Interviewer: How does a nanobody grip a surface where greasy side chains lie among charged ones, when covering the first sheds water profitably and burying the second can be costly? That is the problem posed by MalR, a putative regulatory protein from Fusobacterium mortiferum.

The target sequence is: MIDLERKNKYKCSIEYTLSFMGGKWKPIILWHLGTEGIHRYGELKRKLDGITHKMLAQQLKELADDNLIIRKEYPQVPPKVEYSITEKGMGLMEILNLMHKWGQEN

The starting nanobody is: QVQLVESGGGLVQPGGSLRLSCAASGRGVEYMALNWVRQPPGKGLEWVSGINADDESTTYADSVEGRFTIIRDNDKKMVYLQMTSLKTEDTAVYYCAKGHATDDGTYLDYEGQGTQVTVSS

Modelled complex:
């Protein structure tokens, strides 16, 4: 399902892709969720050295709004919130794996 | 959606060997860490072994280290658990799961029916 209005804002398809997963943190968040599965907020925070709470919360909201991840909250004491990658988000893993391989070789 | 289907269980005598199979399918499964977990009779889930996708590094629970080997074949989309020197304590339903074990929030995602391993004289 392609959002043609959003896609048409960009002449370059790479820019369109970066609107979903660009920046310092979103590729790293997707990589951990795709390769390692469900995470709580604190687990992600610890793996993303230097990220602030405000920034992580914003990145997660944007990824969820783009349907790349799912936020699940469980009604318990204390409350448990989990993040997982969606089928759409899994579609980016081939790209992220190629970035990973390039990083390993250069 | 990733799907994991277990097979290969059976009845084995103590000291015996058995190889479990997990057929893994779905978008992106080759990029996921995969694991074996088990549920002994009347008990909760217990993590057994894991294998990472990127470097195929393996980890094992203390109770099975040296006796069990996890093997991944992405070309065939299979994960195996080679079990040797089986003990009655290894009796359980074994599940293939995606994700990674962490602290008290171990979140291993499994959907298969599992495969029964019974170690008995």
């Amino acid at each position: 399902m392609i959002d043609l209005e959003r896609k048409n804002k960009y002449k370059c398809s790479i820019e369109y892709t970066l609107s979903f997963m660009g920046g310092k943190w979103k590729p790293i968040i997707l990589w951990h969720l795709g390769t390692e599965g469900i995470h709580r907020y604190g687990e992600l925070k610890r793996k993303l050295d230097g990220i602030t709470h405000k920034m992580l919360a914003q990145q997660l909201k944007e990824l969820a709004d783009d349907n790349l991840i799912i936020r699940k909250e469980y009604p318990q004491v204390p409350p448990k919130v989990e993040y997982s990658i969606t089928e759409k988000g899994m579609g980016l893993m081939e790209i992220l794996n190629l970035m990973h391989k390039w990083g390993q070789e250069n | 959606q990733v799907q994991l289907v277990e097979s290969g269980g059976g009845l084995v005598q103590p000291g015996g060997s058995l190889r479990l199979s997990c057929a893994a399918s779905g978008r992106g499964v080759e990029y996921m860490a995969l694991n074996w977990v088990r549920q002994p009779p009347g008990k909760g889930l217990e993590w057994v072994s894991g294998i990472n996708a990127d470097d195929e590094s393996t980890t094992y629970a203390d109770s099975v280290e040296g006796r069990f080997t996890i093997i991944r074949d992405n070309d065939k989309k299979m994960v195996y658990l080679q079990m040797t020197s089986l003990k009655t304590e290894d009796t359980a339903v074994y599940y293939c799961a995606k994700g990674h074990a962490t602290d008290d929030g171990t979140y291993l995602d499994y959907e298969g029916q599992g495969t029964q391993v019974t170690v008995s004289s």

Designer: Every structure and outcome here is a prediction, with no measured affinity behind it. Numbering runs sequentially along each chain, without an antibody scheme.

At the start, binder Tyr31 lies against target Met93, Glu94 and Asn97, and binder Met32 against target Met90. Binder Ala33 and His100 form backbone hydrogen bonds with target Thr35 and Glu36, respectively. Binder Tyr107 rests on target Ile38, Arg40 and Glu82, hydrogen bonding to the latter two.

Interviewer: How does the candidate M32L/Y107R fare?

Designer: It is computed to be about neutral, so the starting design remains the running best. Binder Leu32 touches target Thr35 instead of Met90. Binder Arg107 trades the tyrosine's hydrogen bonds for salt bridges to target Glu43 and Glu82. Gains and losses may cancel.

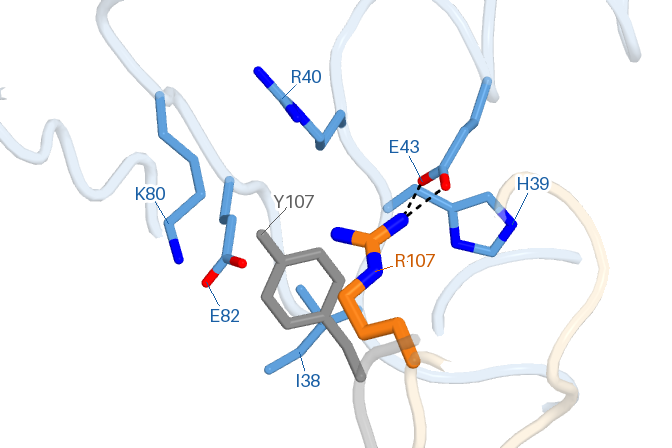
Y107R is shown near target Arg40, Glu43 and Glu82, with the old side chain gray, the new one orange and target residues blue. In every panel, a dashed line is a polar contact in that particular model; the description keeps to bonds found in a majority of the models.

Interviewer: What about A53G/D54I/Y107R?

Designer: This combination is computed to be favorable and becomes the running best. Binder Asp54 only grazes target His100, whereas Ile54 nestles against target Trp31, Thr35 and His100. Binder Arg107 pairs with target Glu43, though near the target's positive Arg40, and binder position 53 makes no lasting contact either way. Replacing a carboxylate with a hydrocarbon beside two aromatic rings plausibly helps, but no substitution is isolated here.

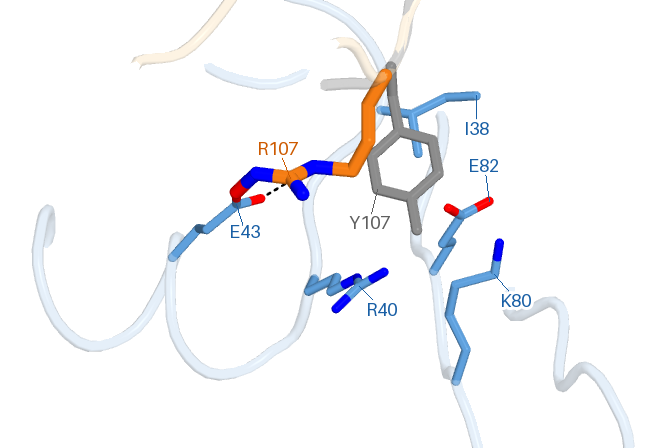
Y107R is shown with target Ile38, Arg40, Glu43, Lys80 and Glu82.

Interviewer: And G28W/M32Y/I54Y?

Designer: That is computed to be strongly unfavorable. In the running best, binder Gly28 skims target Met90, binder Met32 leans on it, and binder Ile54 sits against target Trp31. With three aromatic replacements, no reliable binding arrangement emerges. Crowding is possible, but there are no new contacts to confirm it.

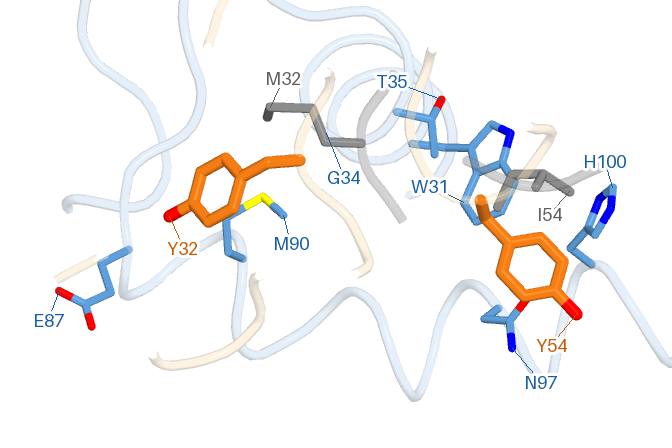
I54Y and M32Y are shown with target residues including Trp31, Thr35, Met90 and His100.

Interviewer: What does I54H do alone?

Designer: It is computed to be unfavorable, so isoleucine stays. Binder His54 keeps contact with target Trp31 but loses target Thr35 and His100. Elsewhere, hydrogen bonds to target Glu87 and Glu36 disappear, while new ones reach target Glu43. A flat, polar ring seems to fit this patch less well than a branched hydrocarbon.

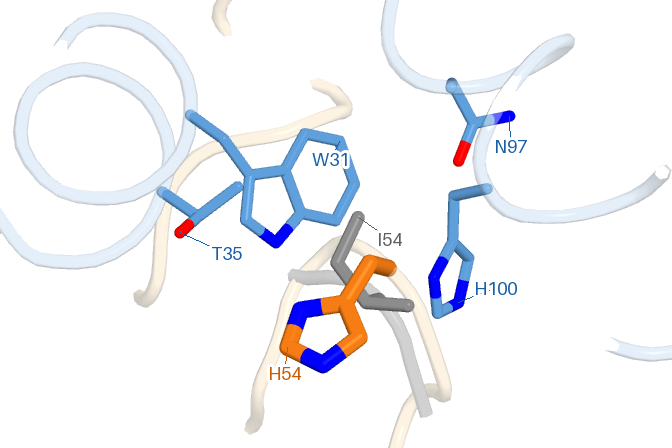
I54H is shown with target Trp31, Thr35, Asn97 and His100.

Interviewer: How about I54Y/G99S?

Designer: The pair is computed to be very unfavorable. Beforehand, binder Ile54 has its packing around target Trp31, and binder Gly99 brushes target Glu36 and Gly37. Afterward, the binder cannot be placed with confidence. Both residues grow, and either could be responsible.

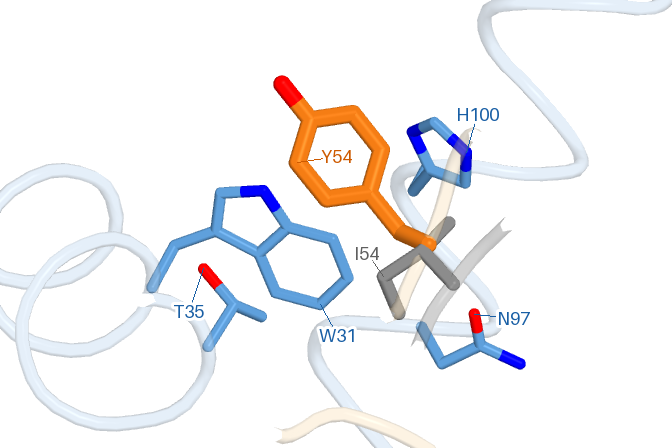
I54Y appears beside target Trp31, Thr35, Asn97 and His100.

Interviewer: What happens with Y31F?

Designer: Removing the hydroxyl is computed to be slightly favorable, and it is carried forward. Binder Phe31 covers the same target Met93, Glu94 and Asn97 as tyrosine, while binder Arg27 gains contact with target Met90. The ring appears to do the packing, and the hydroxyl may carry a small cost in lost hydration.

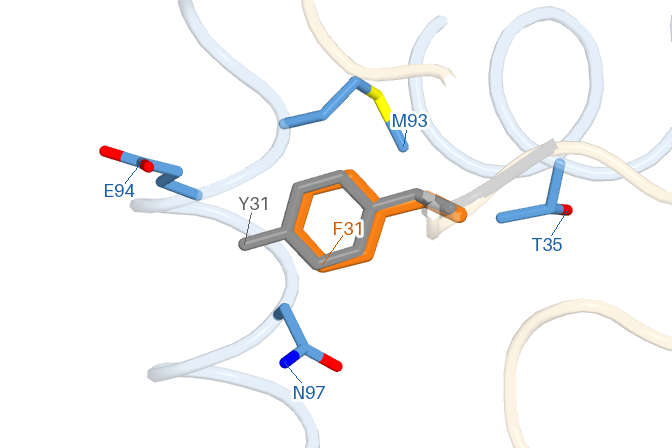
Y31F is shown with target Thr35, Met93, Glu94 and Asn97.

Interviewer: And E56G/H100L?

Designer: Together they are computed to be favorable, and both join the running best. Binder Leu100 retains the histidine's packing and backbone hydrogen bond with target Glu36, while binder position 56 has no stable contact before or after. Binder Arg107 gains a salt bridge to target Glu82, and binder Arg27 leaves target Met90. The contacts at the substituted positions do not explain the gain.

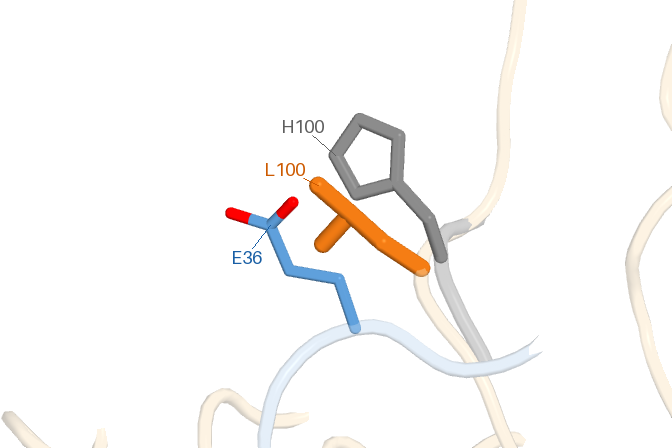
H100L is shown beside target Glu36.

Interviewer: What comes of M32H/R107M?

Designer: The effect is computed to be strongly unfavorable, with no dependable complex. In the running best, binder Met32 lies on target Gly34, Gly37 and Met90, and binder Arg107 bridges target Glu43 and Glu82. Histidine is stiffer and more polar than methionine, and methionine cannot replace arginine's charge, so either change could hurt.

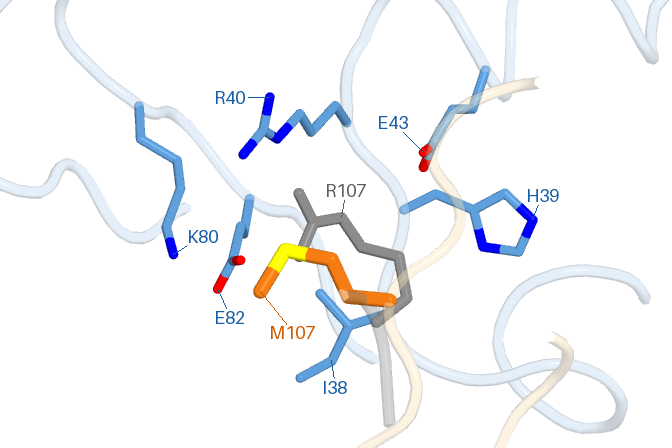
R107M is shown among target Ile38, Arg40, Glu43 and Glu82.

Interviewer: How does F31S/I54L/D104Y compare?

Designer: It is computed to be highly unfavorable, and its placement is uncertain. Serine removes the binder ring covering target Met93, and leucine shifts the branch point of the residue facing target Trp31. Losing binder Asp104 might ease repulsion from target Glu43, but any such benefit is outweighed.

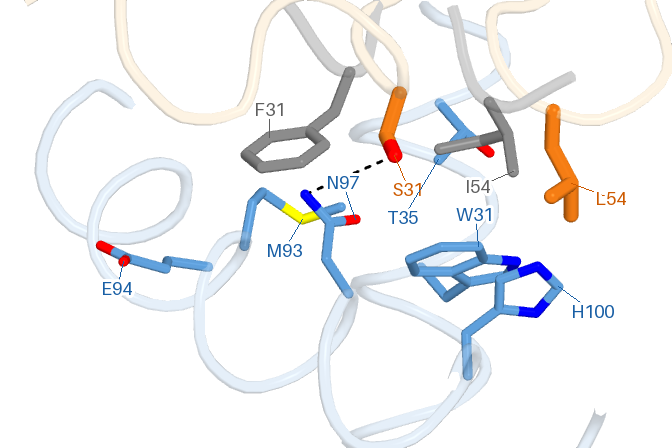
F31S and I54L are shown with target Trp31, Thr35, Met93, Glu94, Asn97 and His100.

Interviewer: What about I54M/L100H?

Designer: This candidate is also computed to be strongly unfavorable, leaving no trustworthy arrangement to inspect. The residues replaced contact target Trp31, Thr35 and His100 from binder position 54, and target Glu36 from binder position 100. Earlier designs accommodate binder His100, so suspicion falls on the flexible methionine, though it is not tested alone.

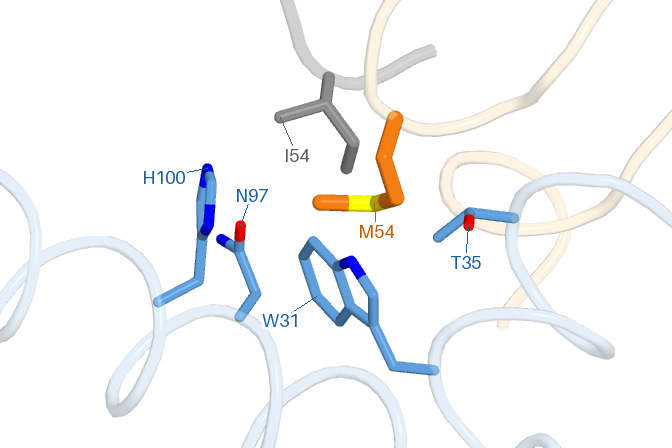
I54M is shown with target Trp31, Thr35, Asn97 and His100.

Interviewer: And R27M/F31M/M32N?

Designer: These are computed to be very unfavorable, with no convincing docked position. Binder Arg27, Phe31 and Met32 all touch the target helix spanning Met90 to Asn97. Changing them together probably disrupts that packing, but the blame cannot be divided.

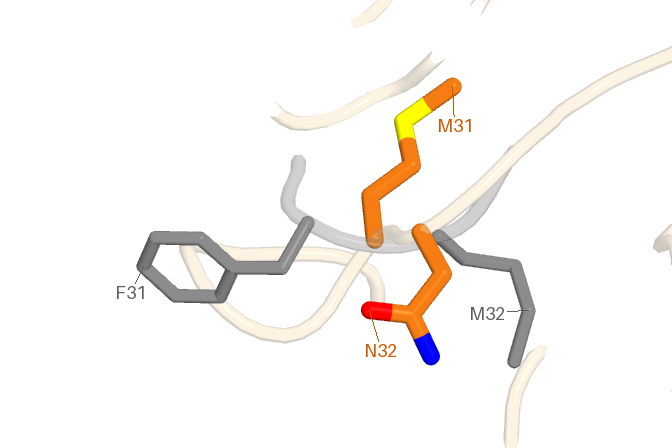
M32N and F31M are shown with the old binder laid onto the new pose, with no target residue near enough to draw.

Interviewer: What does F31Y do at this stage?

Designer: Restoring the hydroxyl is computed to be slightly unfavorable, so phenylalanine stays. Either ring lies on target Met93, Glu94 and Asn97. New hydrogen bonds appear elsewhere, to target Arg46 and Ile38, so the contacts do not explain the loss, though it agrees with the earlier comparison.

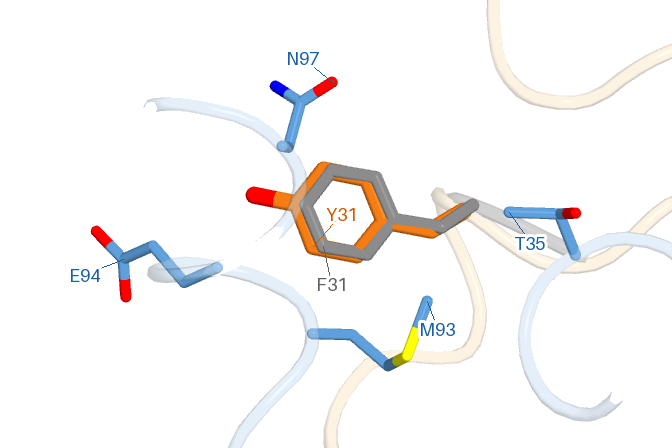
F31Y is shown with target Thr35, Met93, Glu94 and Asn97.

Interviewer: And F31Y/L100K?

Designer: The pair is computed to be roughly neutral and is not adopted. The ring contacts persist. Binder Lys100 keeps the packing and backbone bond with target Glu36 and adds a salt bridge to it, while binder Arg107 loses its bridge to target Glu82. Since F31Y alone costs a little, lysine may repay a little.

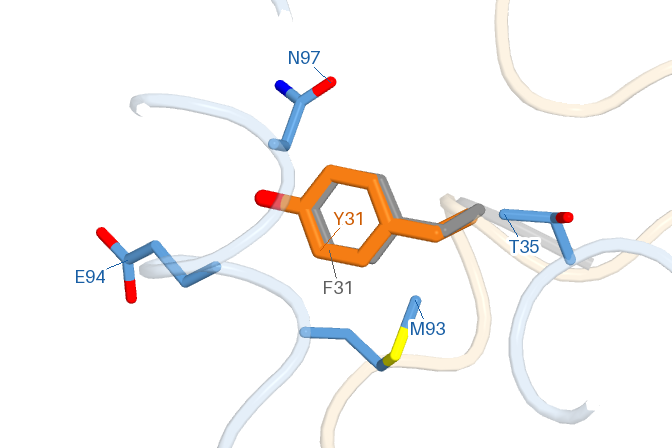
F31Y appears beside target Thr35, Met93, Glu94 and Asn97.

Interviewer: How does G99K fare?

Designer: This single substitution is computed to be strongly unfavorable. Binder Gly99 only just reaches target Glu36 and Gly37, yet lysine leaves no credible complex. There may be no room for a side chain, or the loop may need glycine's backbone freedom. Either reading fits the earlier candidate containing G99S.

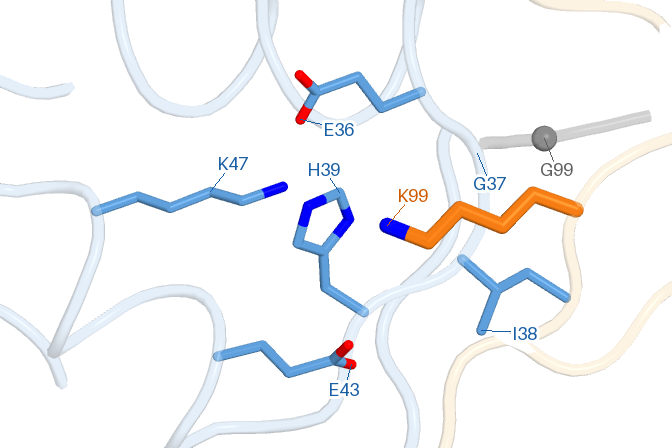
G99K is shown with target residues including Glu36, Gly37, Ile38 and Glu43.

Interviewer: What about R27K/F31H/D104H?

Designer: That set is computed to be highly unfavorable. Binder Lys27 only skims target Met90 and Gly91, where arginine rests on the latter. Binder His31 keeps target Met93 and Asn97 but exchanges packing on target Glu94 for a hydrogen bond. Binder His104 has no steady contact, removing one repulsion, yet binder Asp103 and Glu30 now approach target Glu43 and Glu94, respectively. Packing on target Gly37 and Ile38 also suffers. Those costs plausibly outweigh a new salt bridge to target Arg46.

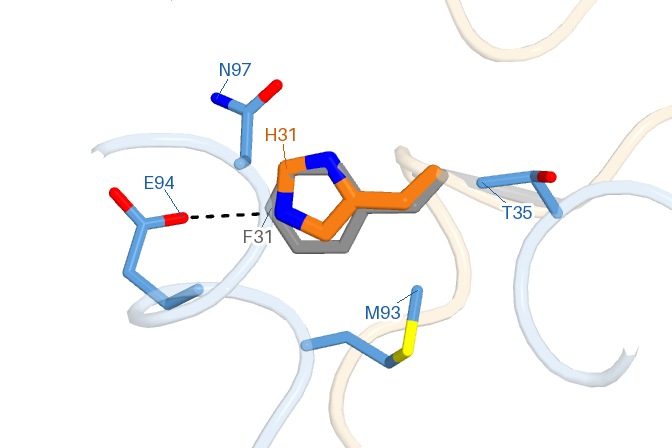
F31H is shown with target Thr35, Met93, Glu94 and Asn97.

Interviewer: Which design is best overall?

Designer: The one carrying Y31F/A53G/D54I/E56G/H100L/Y107R. It is computed to be far more favorable than the start, with moderate confidence in its modelled interface.

Its sequence is: QVQLVESGGGLVQPGGSLRLSCAASGRGVEFMALNWVRQPPGKGLEWVSGINGIDGSTTYADSVEGRFTIIRDNDKKMVYLQMTSLKTEDTAVYYCAKGLATDDGTRLDYEGQGTQVTVSS

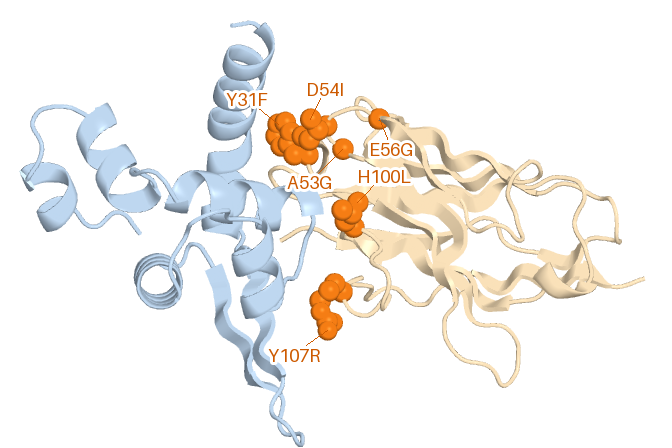
The whole final complex is shown with the target pale blue, the binder pale orange and side chains that differ from the start as orange spheres.

Interviewer: What does this target want from a binder?

Designer: The predictions favor well-fitted nonpolar packing around backbone hydrogen bonds to target Thr35 and Glu36. On the binder, that means isoleucine at 54 against target Trp31, Thr35 and His100, and phenylalanine, narrowly over tyrosine, at 31 against the target helix bearing Met93. They also support keeping binder Met32 against target Met90 and binder Arg107 between target Glu43 and Glu82, although neither position is varied alone. Binder position 100 accepts leucine or lysine, both preserving the backbone bond.

The predictions argue against histidine at binder position 54 and lysine in place of binder Gly99. Other replacements at 54, serine at 99, and serine, methionine or histidine at 31 fare badly in combinations, so they warrant caution. Shape appears to matter alongside hydrophobicity, and a glycine that hardly touches the target can still be worth keeping.